# Mutating a minibinder against a carrier domain-containing protein

The starting design was a three-helix minibinder of 66 residues, modelled with its first helix lying against its target, a carrier domain-containing protein from an unclassified Mesorhizobium.

Target sequence: MTLLEIEQLVLKTLNALVAEKVEVSMTTRMRDLGLDSLDYNELATAIESRLGWFVDDYKLWQYESVRHVADAVASQELRTAEPPAVRQVLE

Starting binder: SVTKESVFQALLYIIRKEIPEEQEEIAAELRRIIRDELRRSSDSEEDLISIFEKYKAIIMLIAAAN

On binder helix 1, Glu5 and Gln9 hydrogen-bonded to target Ser37 and Asp57 respectively, Phe8 and Leu12 covered target Leu38, Asn41 and Thr45, and Arg16 paired with target Glu48. Helix 2 presented Arg31, Arg35 and Arg39 to the target's acidic Asp36, Asp39 and Glu42. From helix 3, Phe52 rested on target Val89 and Leu90.

All structures and binding effects here are computed predictions, not experimental findings. Each step mutated the incumbent, the best design up to that point. Residues belong to the binder unless labelled as the target's.

## Step 1

Under Ser1Asn, Leu12Met and Ile14Tyr, predicted affinity went down. The Ser1 backbone had hydrogen-bonded to target Gln88, Leu12 had touched target Asn41 and Thr45, and Ile14 had met target Leu90. The mutant could not be placed reliably, leaving the cause unresolved.

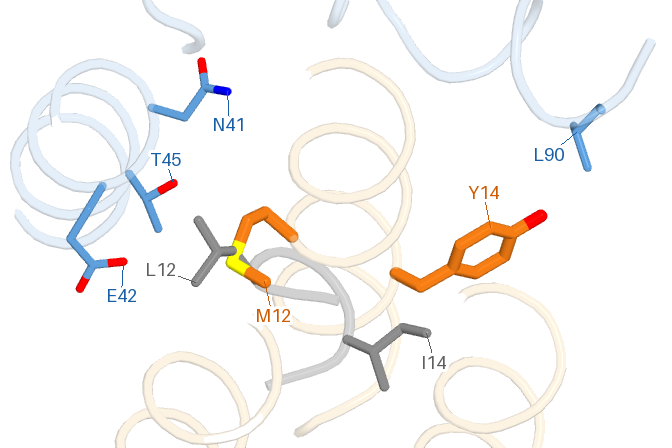
Leu12Met and Ile14Tyr, with old side chains gray, new ones orange, and target Asn41, Glu42, Thr45 and Leu90 blue. In every panel, a dashed line is a polar contact in that particular model; the description keeps to bonds found in a majority of the models.

## Step 2

Arg16Lys yielded a binder predicted to be about equivalent to the incumbent, and was not adopted. Lysine kept the contact with target Ser49 but lost the salt bridge to target Glu48, suggesting that this bridge contributed little.

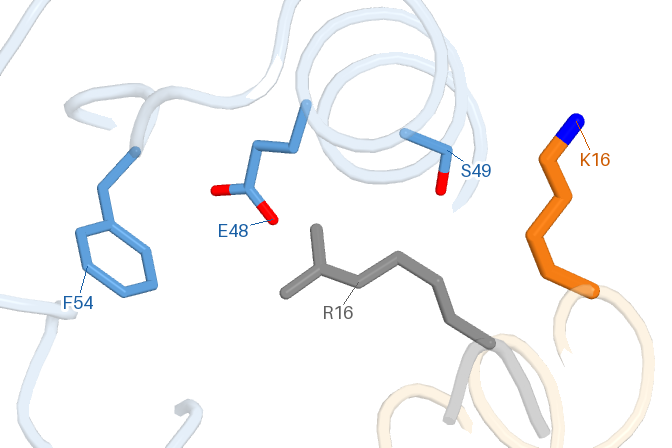
Arg16Lys beside target Glu48, Ser49 and Phe54.

## Step 3

Gln9Phe, Arg16His and Arg35Val appeared detrimental to predicted binding. No dependable pose emerged, but the mutations removed the groups that had bonded to target Asp57, Glu48 and Glu42, plausibly leaving those acids without partners.

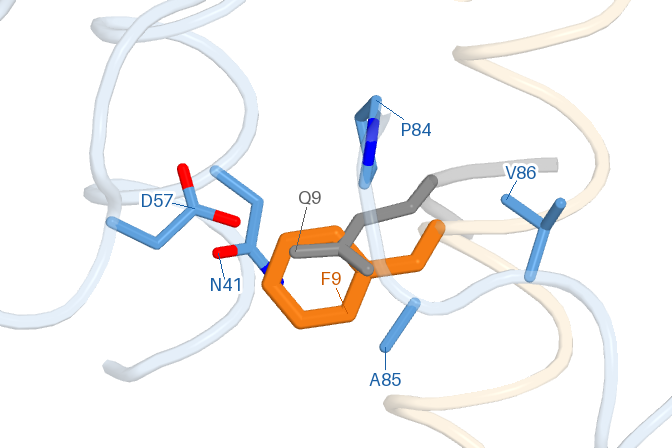
Gln9Phe near target Asn41, Asp57, Pro84 and Val86.

## Step 4

Introducing Ser1Ala, Lys4Tyr and Arg16Lys lowered predicted binding and left the binder's placement uncertain. Arg16Lys alone had been tolerated, so suspicion fell on the other mutations or the combination. The old contacts explained little: Ser1 had bonded to target Gln88 through backbone, and Lys4 had only grazed target Leu38.

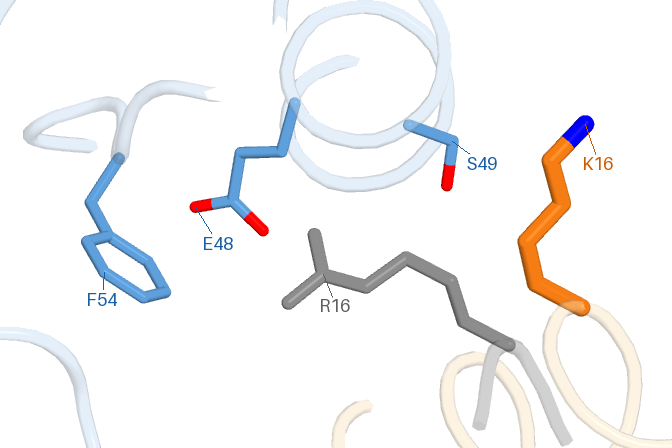
Arg16Lys with target Glu48, Ser49 and Phe54.

## Step 5

The computed outcome of Gln9Met, Arg39Leu and Phe52Val was a loss of binding. Methionine and leucine could not be expected to replace the polar bonds to target Asp57, Asp36 and Asp39, and valine offered less surface for target Val89 and Leu90. Without a trustworthy pose, these remained possible causes only.

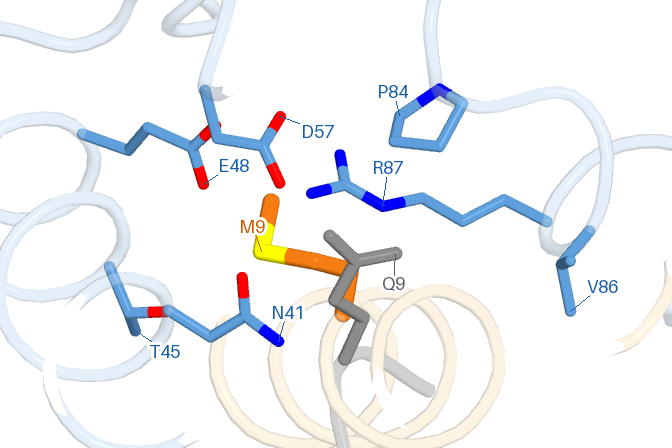
Gln9Met among target Asn41, Thr45, Glu48 and Asp57.

## Step 6

In terms of modelled binding, Ala10Met, Arg16His and Arg39Asn were a step backward from the incumbent, still the starting design. The new arrangement was unclear. Methionine may have crowded target Val89, where alanine had fitted, while the departing arginines took away charges that had paired with target Glu48, Asp36 and Asp39.

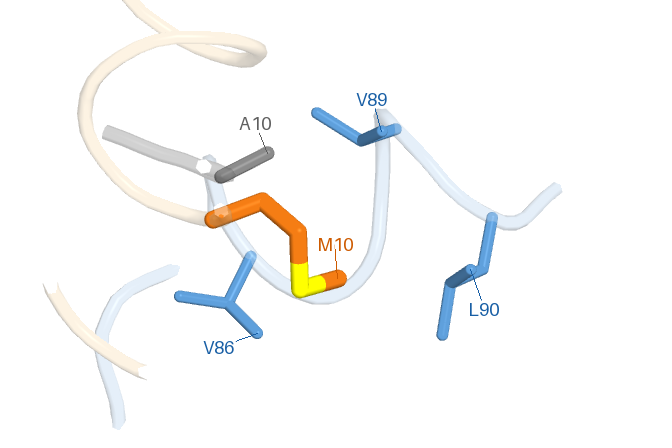
Ala10Met beside target Val86, Val89 and Leu90.

## Step 7

Under Gln9Arg, predicted affinity rose sharply, and the mutant became the incumbent. Glutamine had hydrogen-bonded to target Asp57 and touched target Pro84 and Val86. Arginine formed salt bridges with target Glu48 and Asp57, hydrogen-bonded to target Asn41 and the target Val55 backbone, and lay against target Thr45 and Val86. Nearby, Tyr13 gained a hydrogen bond to target Glu48.

Arginine's long chain ends in a flat, positive group that donates hydrogen bonds in several directions, which probably suited this cluster of acceptors.

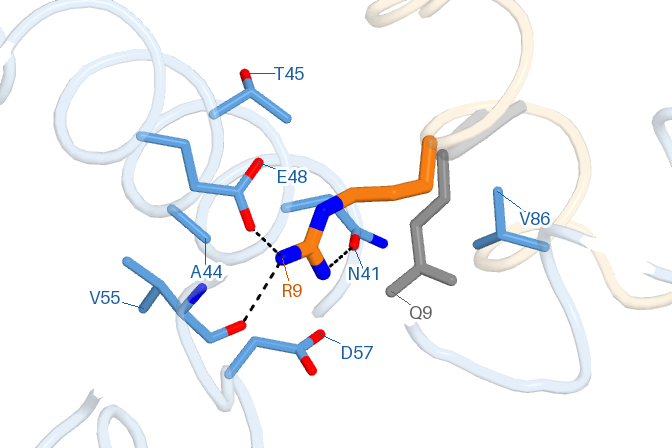
Gln9Arg among target Asn41, Thr45, Glu48, Val55 and Asp57.

## Step 8

Glu5Arg, Phe8Tyr and Arg16Tyr yielded a much looser binder in the prediction. Arg5 traded a hydrogen bond to target Ser37 for a salt bridge to target Asp57, Tyr8 added a hydrogen bond to target Glu42, and Tyr16 stayed on target Ser49. Arg9 lost its packing against target Thr45. Attractive new bonds thus did not guarantee a gain, and no single mutation could be blamed.

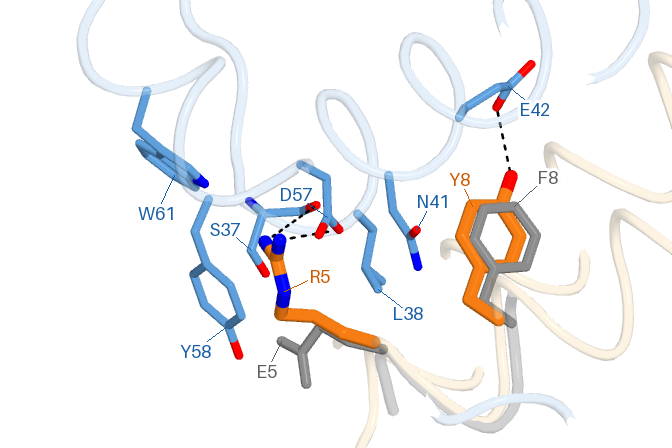
Glu5Arg and Phe8Tyr near target Ser37, Leu38, Glu42 and Asp57.

## Step 9

Arg16Tyr alone appeared beneficial to predicted binding and was carried forward with Arg9. In the incumbent, Arg16 had merely rested on target Ser49, whereas tyrosine also covered target Thr45. Arg9 shifted a hydrogen bond from target Asn41 to target Thr45. A broad ring probably made better use of this helical surface than an unpaired charge.

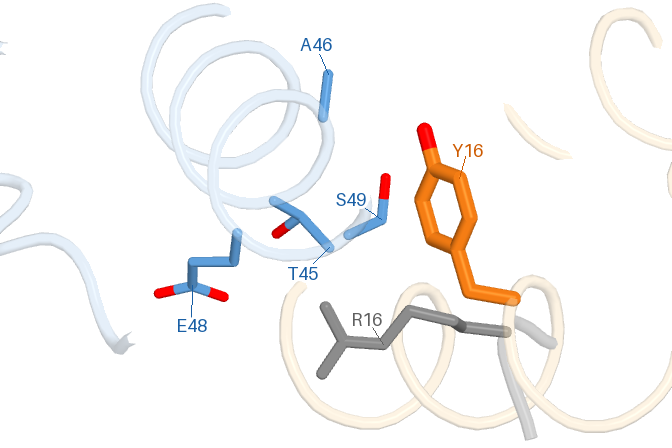
Arg16Tyr beside target Thr45, Ala46, Glu48 and Ser49.

## Step 10

Introducing Tyr13Arg lowered modelled binding. Tyrosine had nestled against target Thr45, Glu48, Phe54 and Val86. Arginine made a salt bridge to target Glu48 and touched target Phe54 and Pro83, but in this background that apparently did not repay the lost ring packing.

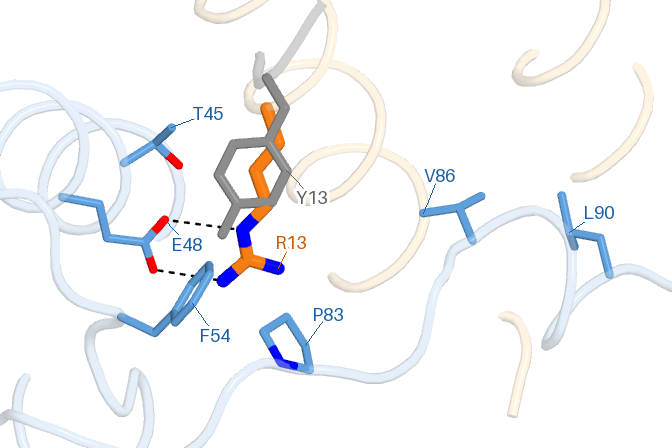
Tyr13Arg among target Thr45, Glu48, Phe54, Pro83 and Val86.

## Step 11

The predicted outcome of Glu5Arg, Phe8Tyr and Glu53Tyr for target engagement was a loss. Arg5 left target Ser37 for target Asp57 and Tyr58. Tyr8 hydrogen-bonded to target Glu42 but no longer lay against target Asn41, while position 53 had no lasting contact before or after. The individual effects could not be separated.

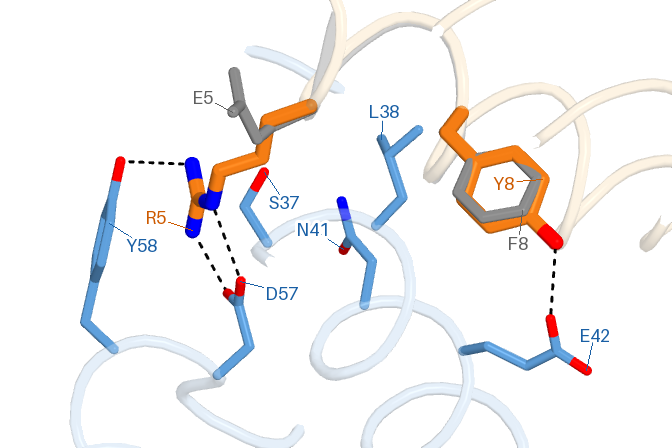
Glu5Arg and Phe8Tyr with target Ser37, Asn41, Glu42, Asp57 and Tyr58.

## Step 12

For computed binding, Tyr16Arg, Arg39Met and Phe52Leu were a large step backward. Position 16 lost target Thr45, Met39 touched target Leu38 in place of salt bridges to target Asp36 and Asp39, and Leu52 kept target Val89. Undoing the favorable tyrosine and removing a paired charge may both have contributed.

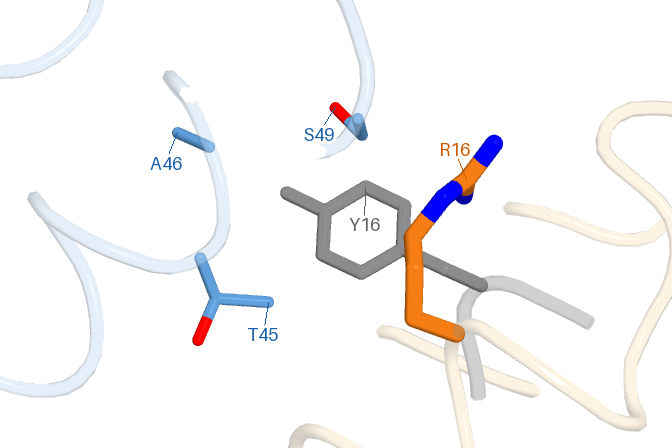
Tyr16Arg beside target Thr45, Ala46 and Ser49.

## Step 13

Under Arg35Leu, predicted affinity fell steeply. Leucine preserved the packing against target Leu38 but could not form arginine's salt bridges to target Asp39 and Glu42. As a lone mutation, it gave the clearest evidence that this acidic patch favored a positive partner over hydrophobic contact alone.

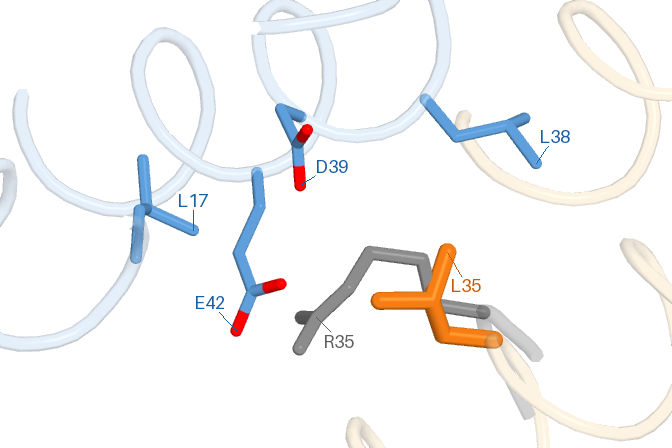
Arg35Leu near target Leu17, Leu38, Asp39 and Glu42.

## Step 14

Glu5Arg, applied alone, yielded a binder predicted to be far looser. It gave up the hydrogen bond to target Ser37 and reached target Asp57 and Tyr58. Meanwhile Arg9 lost its hydrogen bond to target Thr45, and Arg35 its bridge to target Asp39. In this background, the new pairing seemed to come at the expense of established ones.

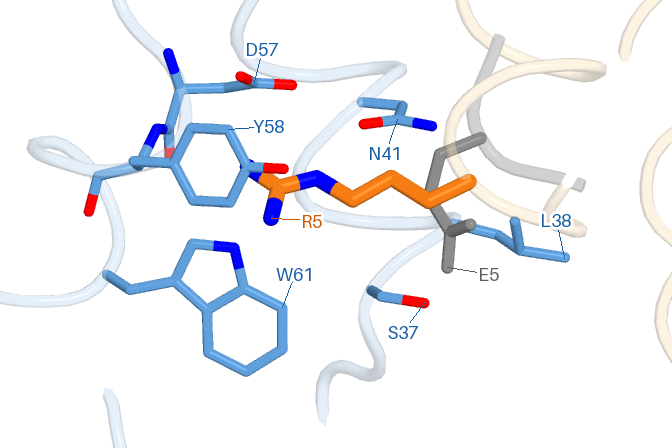
Glu5Arg among target Ser37, Asn41, Asp57 and Tyr58.

## Step 15

Tyr16Thr appeared detrimental to modelled binding. Threonine still touched target Ser49 but no longer reached target Thr45, supporting the inference that tyrosine helped by spanning both.

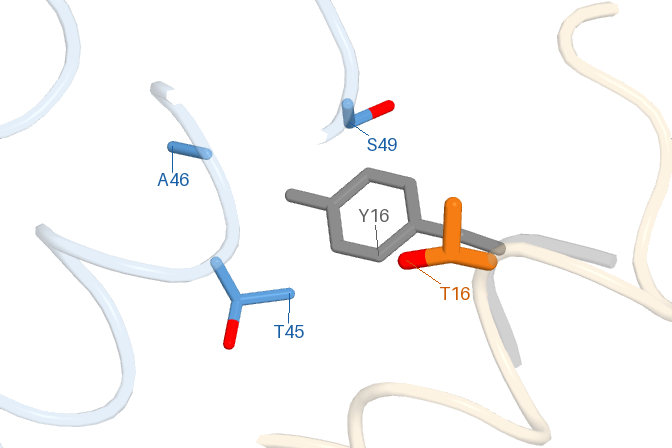
Tyr16Thr beside target Thr45, Ala46 and Ser49.

## Step 16

Introducing Glu5Arg, Tyr13Arg and Glu53Tyr raised predicted binding, and all three entered the incumbent. Arg5 left target Ser37, bridged to target Asp56 and Asp57, and lay against target Tyr58 and Val86. Arg13 exchanged ring packing for bridges to target Glu48 and Glu82. Tyr53 only brushed target Leu90, while Arg9 regained its hydrogen bond to target Asn41.

Each new arginine had been unfavorable alone, when neither target Asp56 nor target Glu82 was engaged. The combination may have seated the binder differently, bringing those acids within reach, but no mutation could take sole credit.

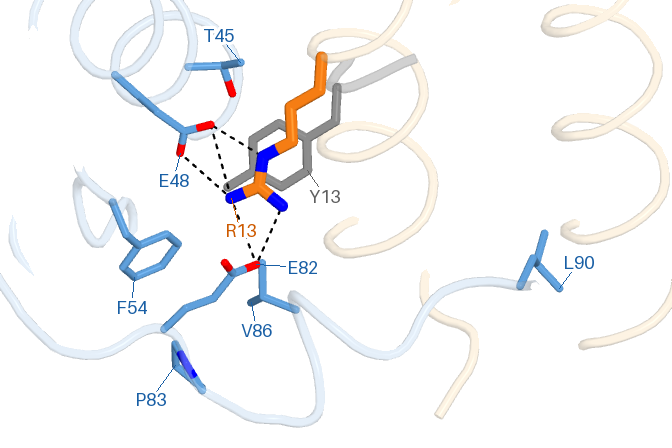
Tyr13Arg among target Glu48, Phe54, Glu82 and Pro83.

## Step 17

The computed outcome of Arg5Lys, Arg9Leu and Arg31Glu was a large loss of binding, with no credible pose. Leucine could not reproduce the polar network of Arg9, and Glu31 put a negative charge where arginine had paired with target Glu42. Lys5 kept the charge that had served target Asp56 and Asp57, though perhaps not the geometry. Any of these might have mattered.

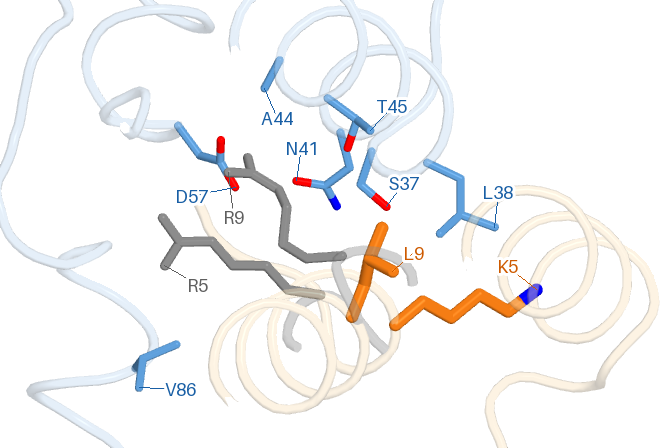
Arg9Leu and Arg5Lys near target Asn41, Thr45, Asp57 and Val86.

## Step 18

In terms of predicted binding, Arg5Asn, Ser41Ala and Ala65Ser were a setback from the incumbent. Asn5 hydrogen-bonded to target Ser37 and Asn41 but lacked the bridges to target Asp56 and Asp57. Binder positions 41 and 65 made no persistent target contact, so position 5 was the likeliest cause, though it was not isolated.

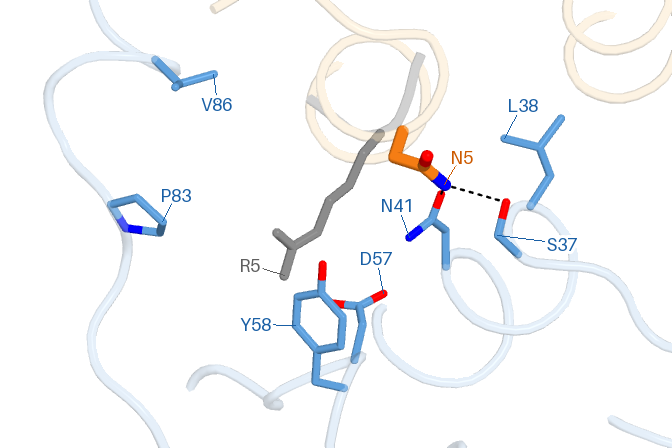
Arg5Asn among target Ser37, Asn41, Asp57 and Tyr58.

## Step 19

Under Arg5Gln, Gln23Glu and Ile33Ala, expected affinity dropped greatly. Gln5 settled on target Ser37 instead of the aspartates, and Arg9 lost its hydrogen bond to target Asn41. Positions 23 and 33 had no stable hold on the target, although trimming isoleucine to alanine might have weakened the binder's own fold.

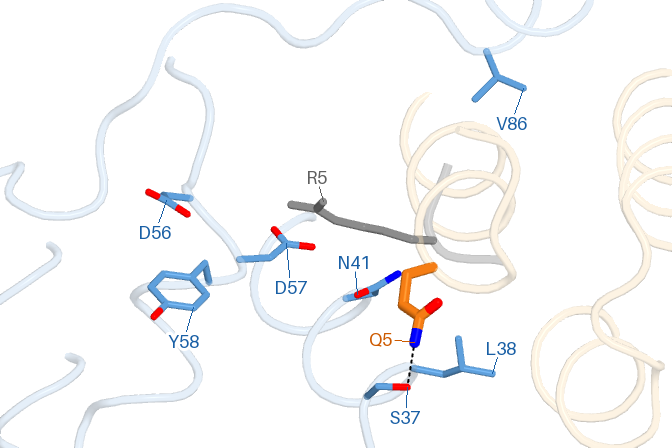
Arg5Gln near target Ser37, Asn41, Asp56 and Asp57.

## What this target wants from a binder

The best design came from step 16 and carried Glu5Arg, Gln9Arg, Tyr13Arg, Arg16Tyr and Glu53Tyr. Its interface was modelled with confidence, and its predicted binding was far better than that of the starting design.

Final binder: SVTKRSVFRALLRIIYKEIPEEQEEIAAELRRIIRDELRRSSDSEEDLISIFYKYKAIIMLIAAAN

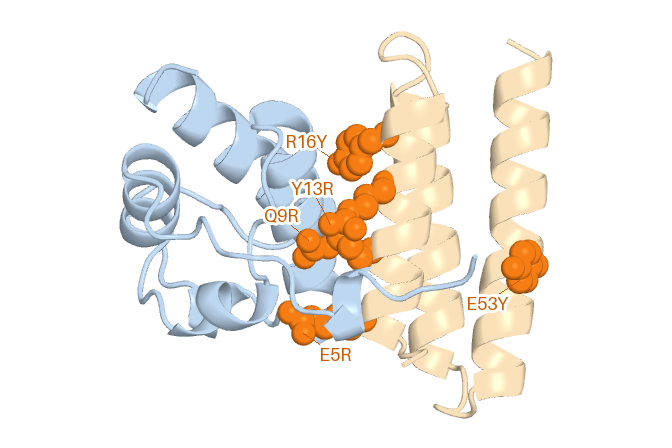
The final complex, with the target pale blue, the binder pale orange and side chains that differ from the start as orange spheres.

The predictions favored arginines placed to meet the target's acids. The strongest cases were Arg9, reaching target Glu48, Asp57 and neighboring hydrogen-bond acceptors, and Arg35, pairing with target Asp39 and Glu42. Arg31 and Arg39 also formed salt bridges, though they were only mutated alongside other residues. Arg5 and Arg13 were favored as a set with Tyr53, and disfavored singly.

Position 16 did best with tyrosine, which finally lay across target Thr45, Ala46 and Ser49. Phe8, Ala10, Leu12 and Phe52 supplied nonpolar packing, and every combination that altered one of them fared worse, although none was tested alone.

The predictions argued against replacing paired arginines with uncharged or acidic residues, against a small side chain at position 16, and against assuming that any added salt bridge would help regardless of its neighbors.